Edits to a minibinder against L-carnitine dehydrogenase

The target was L-carnitine dehydrogenase from Actinomycetes, or possibly one domain of it. Its binding site combined an exposed β-strand with neighbouring helices and loops.

Target sequence: MSAGTPADPGSAGRASAAVLRREVLPEWIDYNGHLSEAYYVLLFGFATDALMERVGLGPGYRESTGNSLYTVEAHVRYLREVPEGGEVEIRTRVVAAGAKKVRLCHEMRLDGELRATEELMALHVDQHEQRTAPFPEAVAERLRSAVEEPPDYAGRAVG

Starting minibinder, 63 residues: MGYEVIIKGYPDSPLDAVKVEKTPDGKSIKLYFKNNYYLDDDGNLIKVSDKITALTVELKKIN

Folding the sequences together gives this model.
Amino acid sequence: MSAGTPADPGSAGRASAAVLRREVLPEWIDYNGHLSEAYYVLLFGFATDALMERVGLGPGYRESTGNSLYTVEAHVRYLREVPEGGEVEIRTRVVAAGAKKVRLCHEMRLDGELRATEELMALHVDQHEQRTAPFPEAVAERLRSAVEEPPDYAGRAVG
Amino acid sequence: MGYEVIIKGYPDSPLDAVKVEKTPDGKSIKLYFKNNYYLDDDGNLIKVSDKITALTVELKKIN
Repeated sequence: MSAGTPADPGSAGRASAAVLRREVLPEWIDYNGHLSEAYYVLLFGFATDALMERVGLGPGYRESTGNSLYTVEAHVRYLREVPEGGEVEIRTRVVAAGAKKVRLCHEMRLDGELRATEELMALHVDQHEQRTAPFPEAVAERLRSAVEEPPDYAGRAVG
Repeated sequence: MGYEVIIKGYPDSPLDAVKVEKTPDGKSIKLYFKNNYYLDDDGNLIKVSDKITALTVELKKIN
């Protein structure tokens, strides 16, 4: 009898991070045999979209409400090349959540080695009213519950 | 490697980019968006066009 082996939910308190896995496509490779810098941004965009879907801001939400999430600032750092044929993992952290804005950090890894990072700030926009608007309460709660300590390189203010 | 880009004020999220490329001189990336908007100085949301529009940002060396 082994009733004492349930999955440890301790990772659930830290499971707010999402991991996106994507194979690097040959079409994304530049003449030097590495992932073109532009496609790092596209891949980070896929990671932001995955977060939005998990918290209730996916395409259905945008279609039904006319509200959208606008990235108003992004800072991408290219640390190491990503060769052709690899599968990258992108871990997303929510590092701050406000009533109408969110700050994310994405980390792209290949074979466990950090290749690039993105820190971004996004605003929730009501396109009908043409201005920022608060997140729905359920979305705001999911974002707040997902907040993690930002990485050291995120440019966060000392405080 | 050791480069960075800073993208500010672009009209839409990178997740909505329909095409990306590096410029031929290798110094910038170009992001293409469908149904783009931007925030003006007064915070109003202004629609740019129903056409695809582009944002070009320079790759800068990290020091």

The target strand ran from L69 to Y78, and the main helical surface from E37 to M52. The binder laid its first strand alongside the target strand, while its second and third strands faced the helical surface. All structures and binding outcomes here were computed, and none came from an assay. Each mutant was made from, and compared with, the best design so far, called the parent.

1. I29M replaced an isoleucine in the binder's third strand that rested against target E37 and A38. For the I29M variant, the predicted strength of binding shrank sharply, and the starting design remained the parent. The mutant could not be placed reliably on the target, so its contacts were unknown. A compact, branched side chain may have fitted this helical surface better than the longer, more flexible methionine.

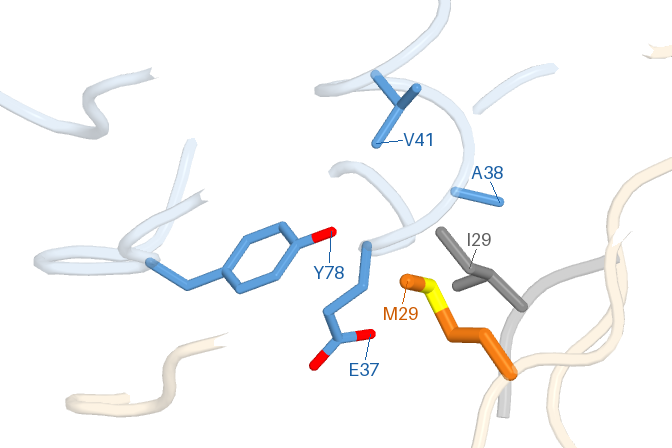
Binder edit I29M, with the old side chain in gray, the new one in orange, and target E37, A38, V41 and Y78 in blue. Dashes in these pictures mark polar contacts in a single prediction; the text follows the consensus of the predictions, so the two can differ.

2. A17I enlarged a binder loop alanine that only grazed target L42. Where A17I was made, the binder's predicted affinity climbed, and this mutant became the parent. The isoleucine also made only marginal contact with L42. Elsewhere, binder I6 and I7 reached target E73 and V41, respectively, and binder Y10 formed a backbone hydrogen bond with target T71, while binder L15 left target T48. The benefit may therefore have come indirectly, through a shift in the loop.

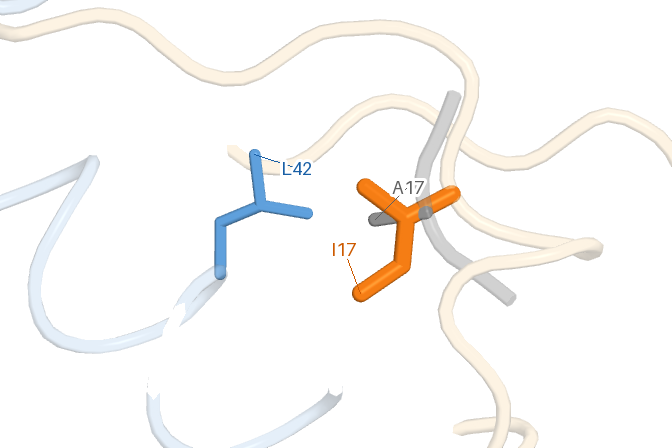
Binder edit A17I beside target L42.

3. E4N changed a glutamate in the binder's first strand that hydrogen-bonded to target H75 and lay against both H75 and R77. Due to E4N, the modelled interaction was severely undermined, and the edit was dropped. No dependable bound structure emerged. Asparagine is shorter and uncharged, so it plausibly lacked both the reach to the histidine and the attraction to the arginine.

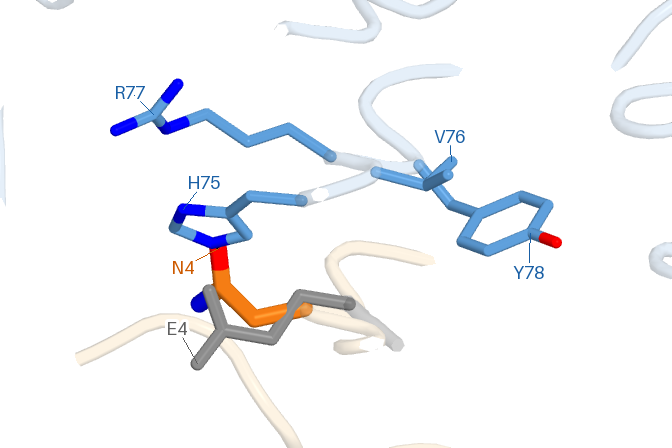
Binder edit E4N with target H75, V76, R77 and Y78.

4. I62D put an acid near the binder's C-terminus, where a loop isoleucine had leaned on target R77. When we introduced I62D, what we saw was far looser predicted binding, so the parent stayed. The complex was too uncertain to interpret. Although aspartate can pair with arginine, the isoleucine may have served to cover that residue's nonpolar stem or to steady the binder's own fold.

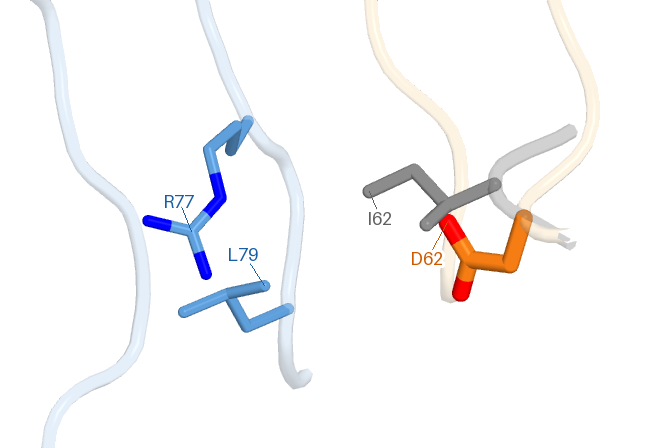
Binder edit I62D near target R77 and L79.

5. D12F replaced a binder loop aspartate that touched target T48, L69 and T71, with a backbone hydrogen bond to L69 and a side-chain one to T71. For the D12F variant, the computed strength of binding grew greatly, and it became the parent, carrying A17I along. The phenylalanine lay against target T71 and bonded to it backbone to backbone. Binder S13, L15 and I17 gained contact with target Y70, M52 and L42, respectively, while binder V5, I6 and I7 lost target V76, E73 and V41. An aromatic ring probably cost less to shield from water than a carboxylate, and seemed to reseat the loop.

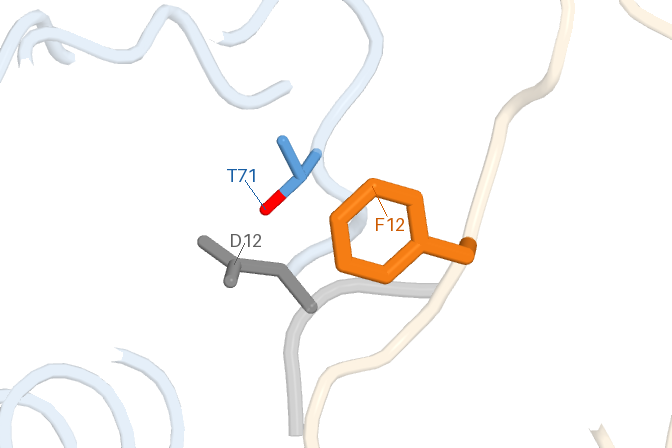
Binder edit D12F at target T71, with the old binder laid onto the new pose.

6. Y3L removed an aromatic ring from the binder's first strand, where tyrosine had touched target Y78 and shared a backbone hydrogen bond with it. Where Y3L was made, predicted affinity was preserved, and without a clear gain the parent was kept. Leucine retained both the bond and the side-chain contact, suggesting that the ring was dispensable.

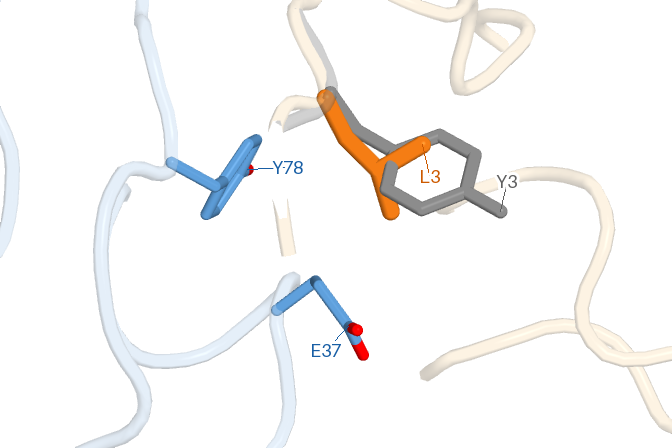
Binder edit Y3L with target E37 and Y78.

7. L15D placed a charge on a binder loop residue that had nestled against target D49, M52 and R62. The modelled interaction was essentially undisturbed by L15D, and the edit was not carried forward. The aspartate formed a salt bridge with target R62, and binder P14 took over the contact with target M52, while binder I17 lost target L42. The new ion pair may have roughly repaid the lost nonpolar contact.

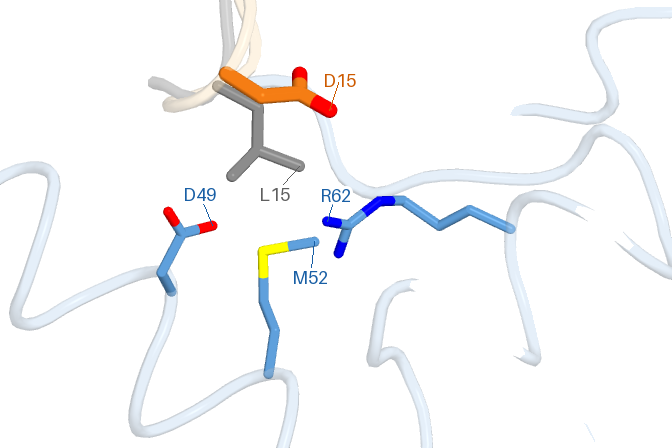
Binder edit L15D among target D49, M52 and R62.

8. F12Y added a hydroxyl to the binder loop phenylalanine, which sat against target T71 and hydrogen-bonded to its backbone. When we introduced F12Y, predicted binding held steady, and the parent kept F12. Tyrosine made the same contacts, and binder G43 gained a backbone hydrogen bond with target T132. The ring common to both residues seemed to matter more than the hydroxyl.

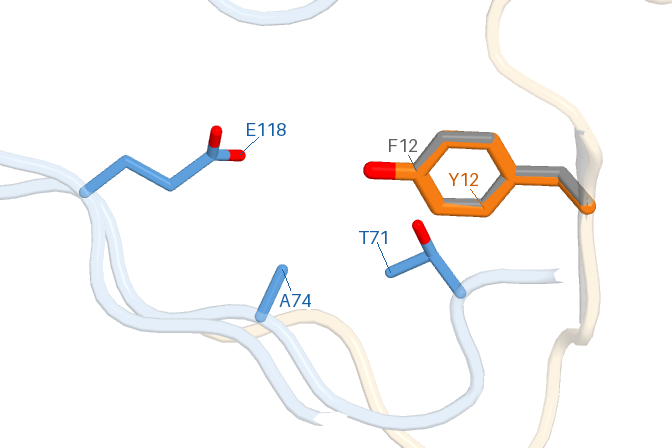
Binder edit F12Y with target T71, A74 and E118.

9. G43T gave a side chain to a glycine in the binder's fifth strand that just brushed target R131 and T132. For the G43T variant, the predicted strength of binding persisted, and the parent was unchanged. The threonine's backbone hydrogen-bonded to both the backbone and side chain of target T132, and the backbone of binder D42 bonded to target K100. At this edge of the site, such bonds may merely have replaced bonds to water.

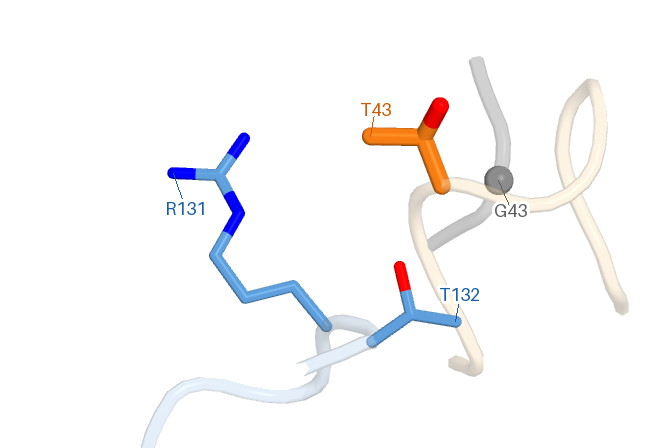
Binder edit G43T beside target R131 and T132.

10. Y3Q put a polar amide in place of the binder's first-strand tyrosine, which met target Y78 through both backbone and side chain. Where Y3Q was made, computed affinity stayed about level, and the edit was set aside. Glutamine kept the backbone bond but lost the side-chain contact, while binder V5 reached target V76 and binder G43 bonded to target T132. Together with Y3L, this suggested that position 3 worked mainly through its backbone.

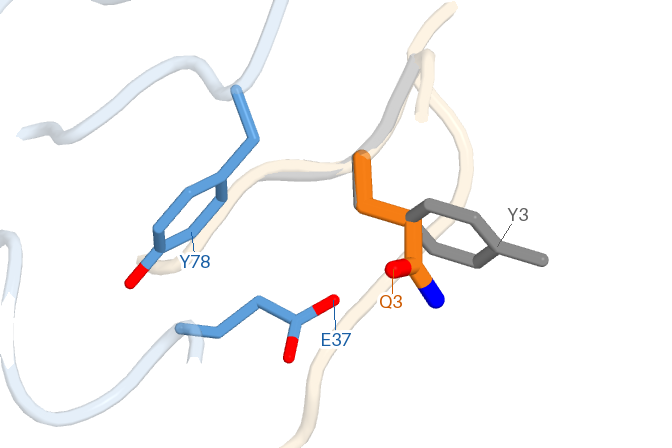
Binder edit Y3Q with target E37 and Y78.

11. I7K introduced a positive charge into the binder's first strand, at an isoleucine whose backbone paired with target A74. Due to I7K, the predicted interaction was badly undermined, and the parent stood. Lysine kept that pairing, and binder G9 and G43 gained backbone bonds with target V72 and T132, though binder I17 lost target L42. These contacts did not readily explain so large a drop. One possibility was that the charge sat in a sheltered space better suited to a hydrocarbon.

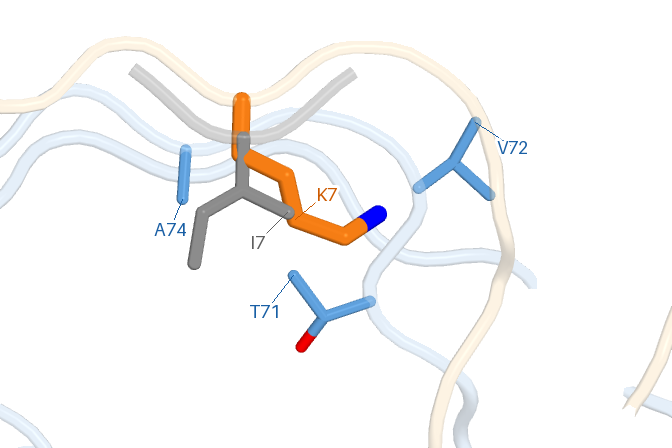
Binder edit I7K near target T71, V72 and A74.

12. V5I lengthened a valine in the binder's first strand that paired with the backbone of target V76 and touched target Y78. With V5I introduced, what we saw was steady predicted binding, and valine was retained. Isoleucine kept both interactions and added side-chain contact with target V76. Both residues are β-branched and favor strands, which probably made them interchangeable here.

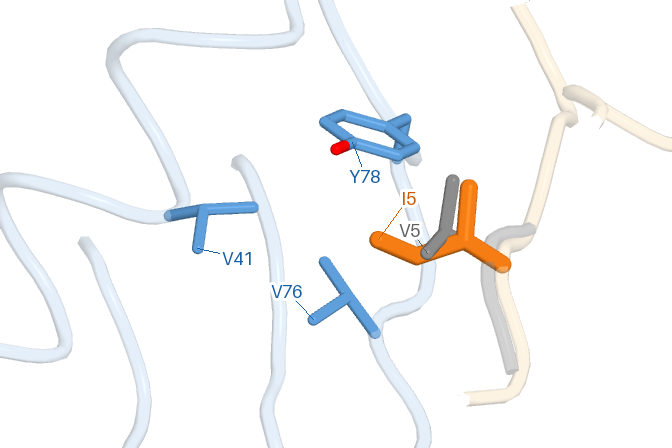
Binder edit V5I with target V41, V76 and Y78.

13. L59Y enlarged a binder loop leucine that lay against target E37 and Y78. For the L59Y variant, the modelled strength of binding shrank, and the edit was discarded. The tyrosine held on to E37 but not Y78, and binder M1 lost target Y78 and E81, although binder G43 gained a backbone bond with target T132. The bulkier ring may have crowded the corner where the binder's two ends met the target.

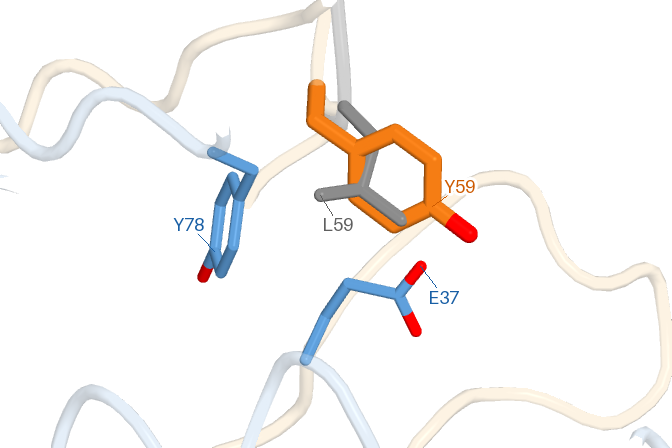
Binder edit L59Y beside target E37 and Y78.

14. I17D swapped the binder loop isoleucine, by now resting on target L42, for an acid. Where I17D was made, predicted affinity fell steeply, so the parent kept I17. Aspartate found no lasting partner on the target, and binder E4, L15 and V20 lost their packing against target H75, M52 and Y39, respectively. New contacts from binder V5, P11 and D42 to target V76, Y70 and R131 did not compensate. Taken with A17I, this suggested that the spot beside the target leucine favored a sizeable nonpolar side chain.

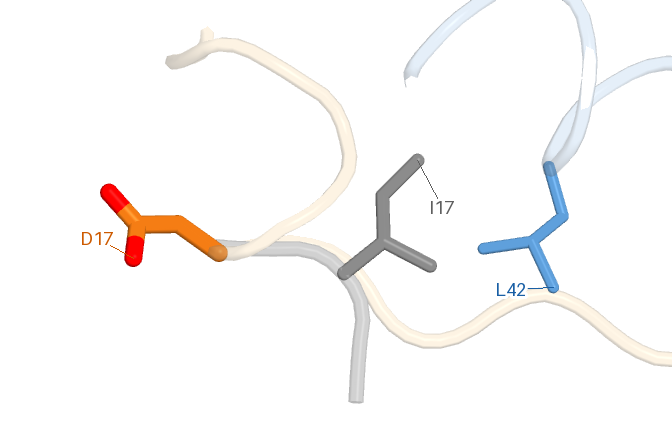
Binder edit I17D beside target L42.

15. Y37M replaced a tyrosine in the binder's fourth strand that leaned on target Y70. Due to Y37M, the computed interaction was undermined, and the parent remained. Methionine still touched Y70, but the binder's long loop shifted. Binder L15 traded target D49 and R62 for target P59, binder P14 met D49, binder D16 formed a salt bridge with R62, and binder I17 lost target L42. A rigid ring may have braced the binder better than a flexible chain.

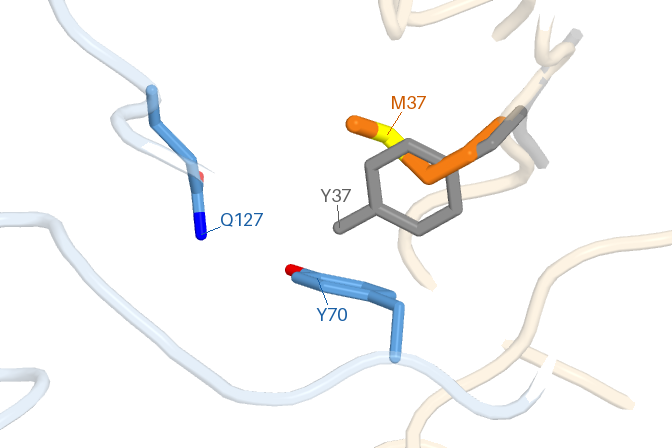
Binder edit Y37M with target Y70 and Q127.

16. P11Q changed a binder loop proline that made only glancing contact with target T71 and V72. When we introduced P11Q, predicted binding was much looser, and proline was retained. Glutamine settled against target Y70 and V72, and binder V5 and L45 gained contact with target V76 and Q130, while binder L15 and L39 lost target M52 and V72. Proline restricts the backbone, so its value probably lay in shaping the loop.

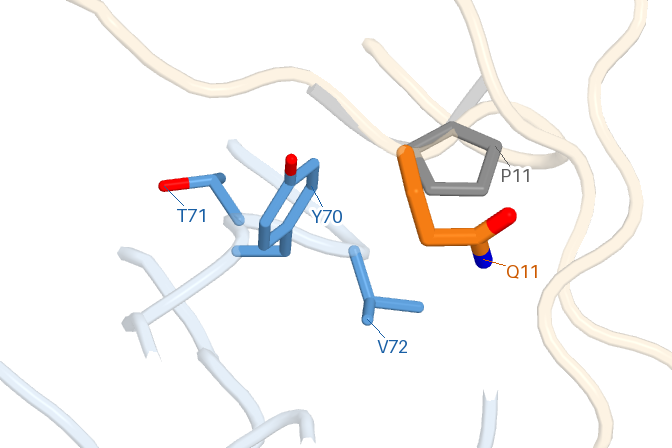
Binder edit P11Q near target Y70, T71 and V72.

17. G43Y placed a large ring on the binder's fifth-strand glycine, which skimmed target R131 and T132. For the G43Y variant, the expected strength of binding persisted, and the edit was not adopted. The tyrosine reached target L123. Since glycine, threonine and tyrosine fared alike, this position appeared to have spare room and little influence.

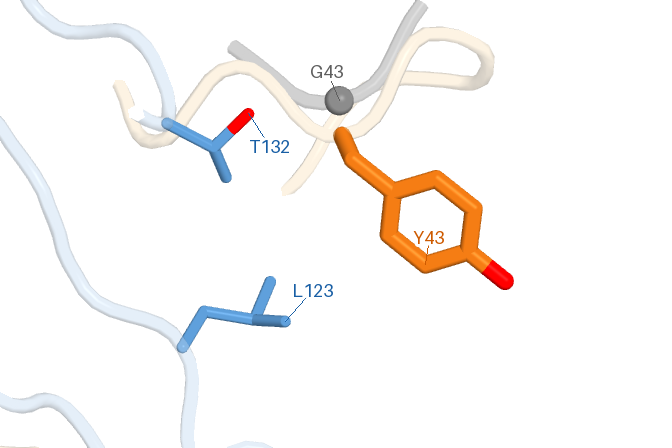
Binder edit G43Y with target L123 and T132.

The best design overall was mutant 5, which carried A17I and D12F and was predicted to bind far better than the start.

Final sequence: MGYEVIIKGYPFSPLDIVKVEKTPDGKSIKLYFKNNYYLDDDGNLIKVSDKITALTVELKKIN

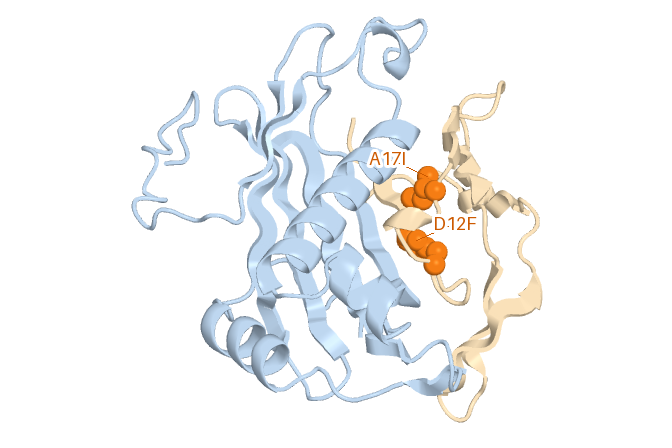
The whole final complex, with the target in pale blue, the binder in pale orange, and the side chains changed by D12F and A17I as orange spheres.

The predictions favored a binder whose first strand paired with the backbone of target A74, V76 and Y78. Along that binder strand, they preferred glutamate at position 4, beside target H75 and R77, and nonpolar isoleucine at 7. In the following loop, they favored proline at 11, an aromatic ring at 12 against target T71, and isoleucine at 17 against target L42. Further support appeared to come from branched aliphatic residues at binder 29, 59 and 62, around target E37, Y78 and R77, and from the ring of binder Y37 on target Y70.

Binder positions 3 and 43 tolerated varied side chains, position 5 took valine or isoleucine, and position 15 took leucine or an aspartate paired with target R62. The changes to avoid, by these predictions, were aspartate at binder 12, 17 or 62, lysine at 7, asparagine at 4, glutamine at 11, flexible methionine at 29 or 37, and bulky tyrosine at 59. Overall, they favored well-fitted nonpolar side chains and an apparently well-supported loop over extra contacts at the edge of the site.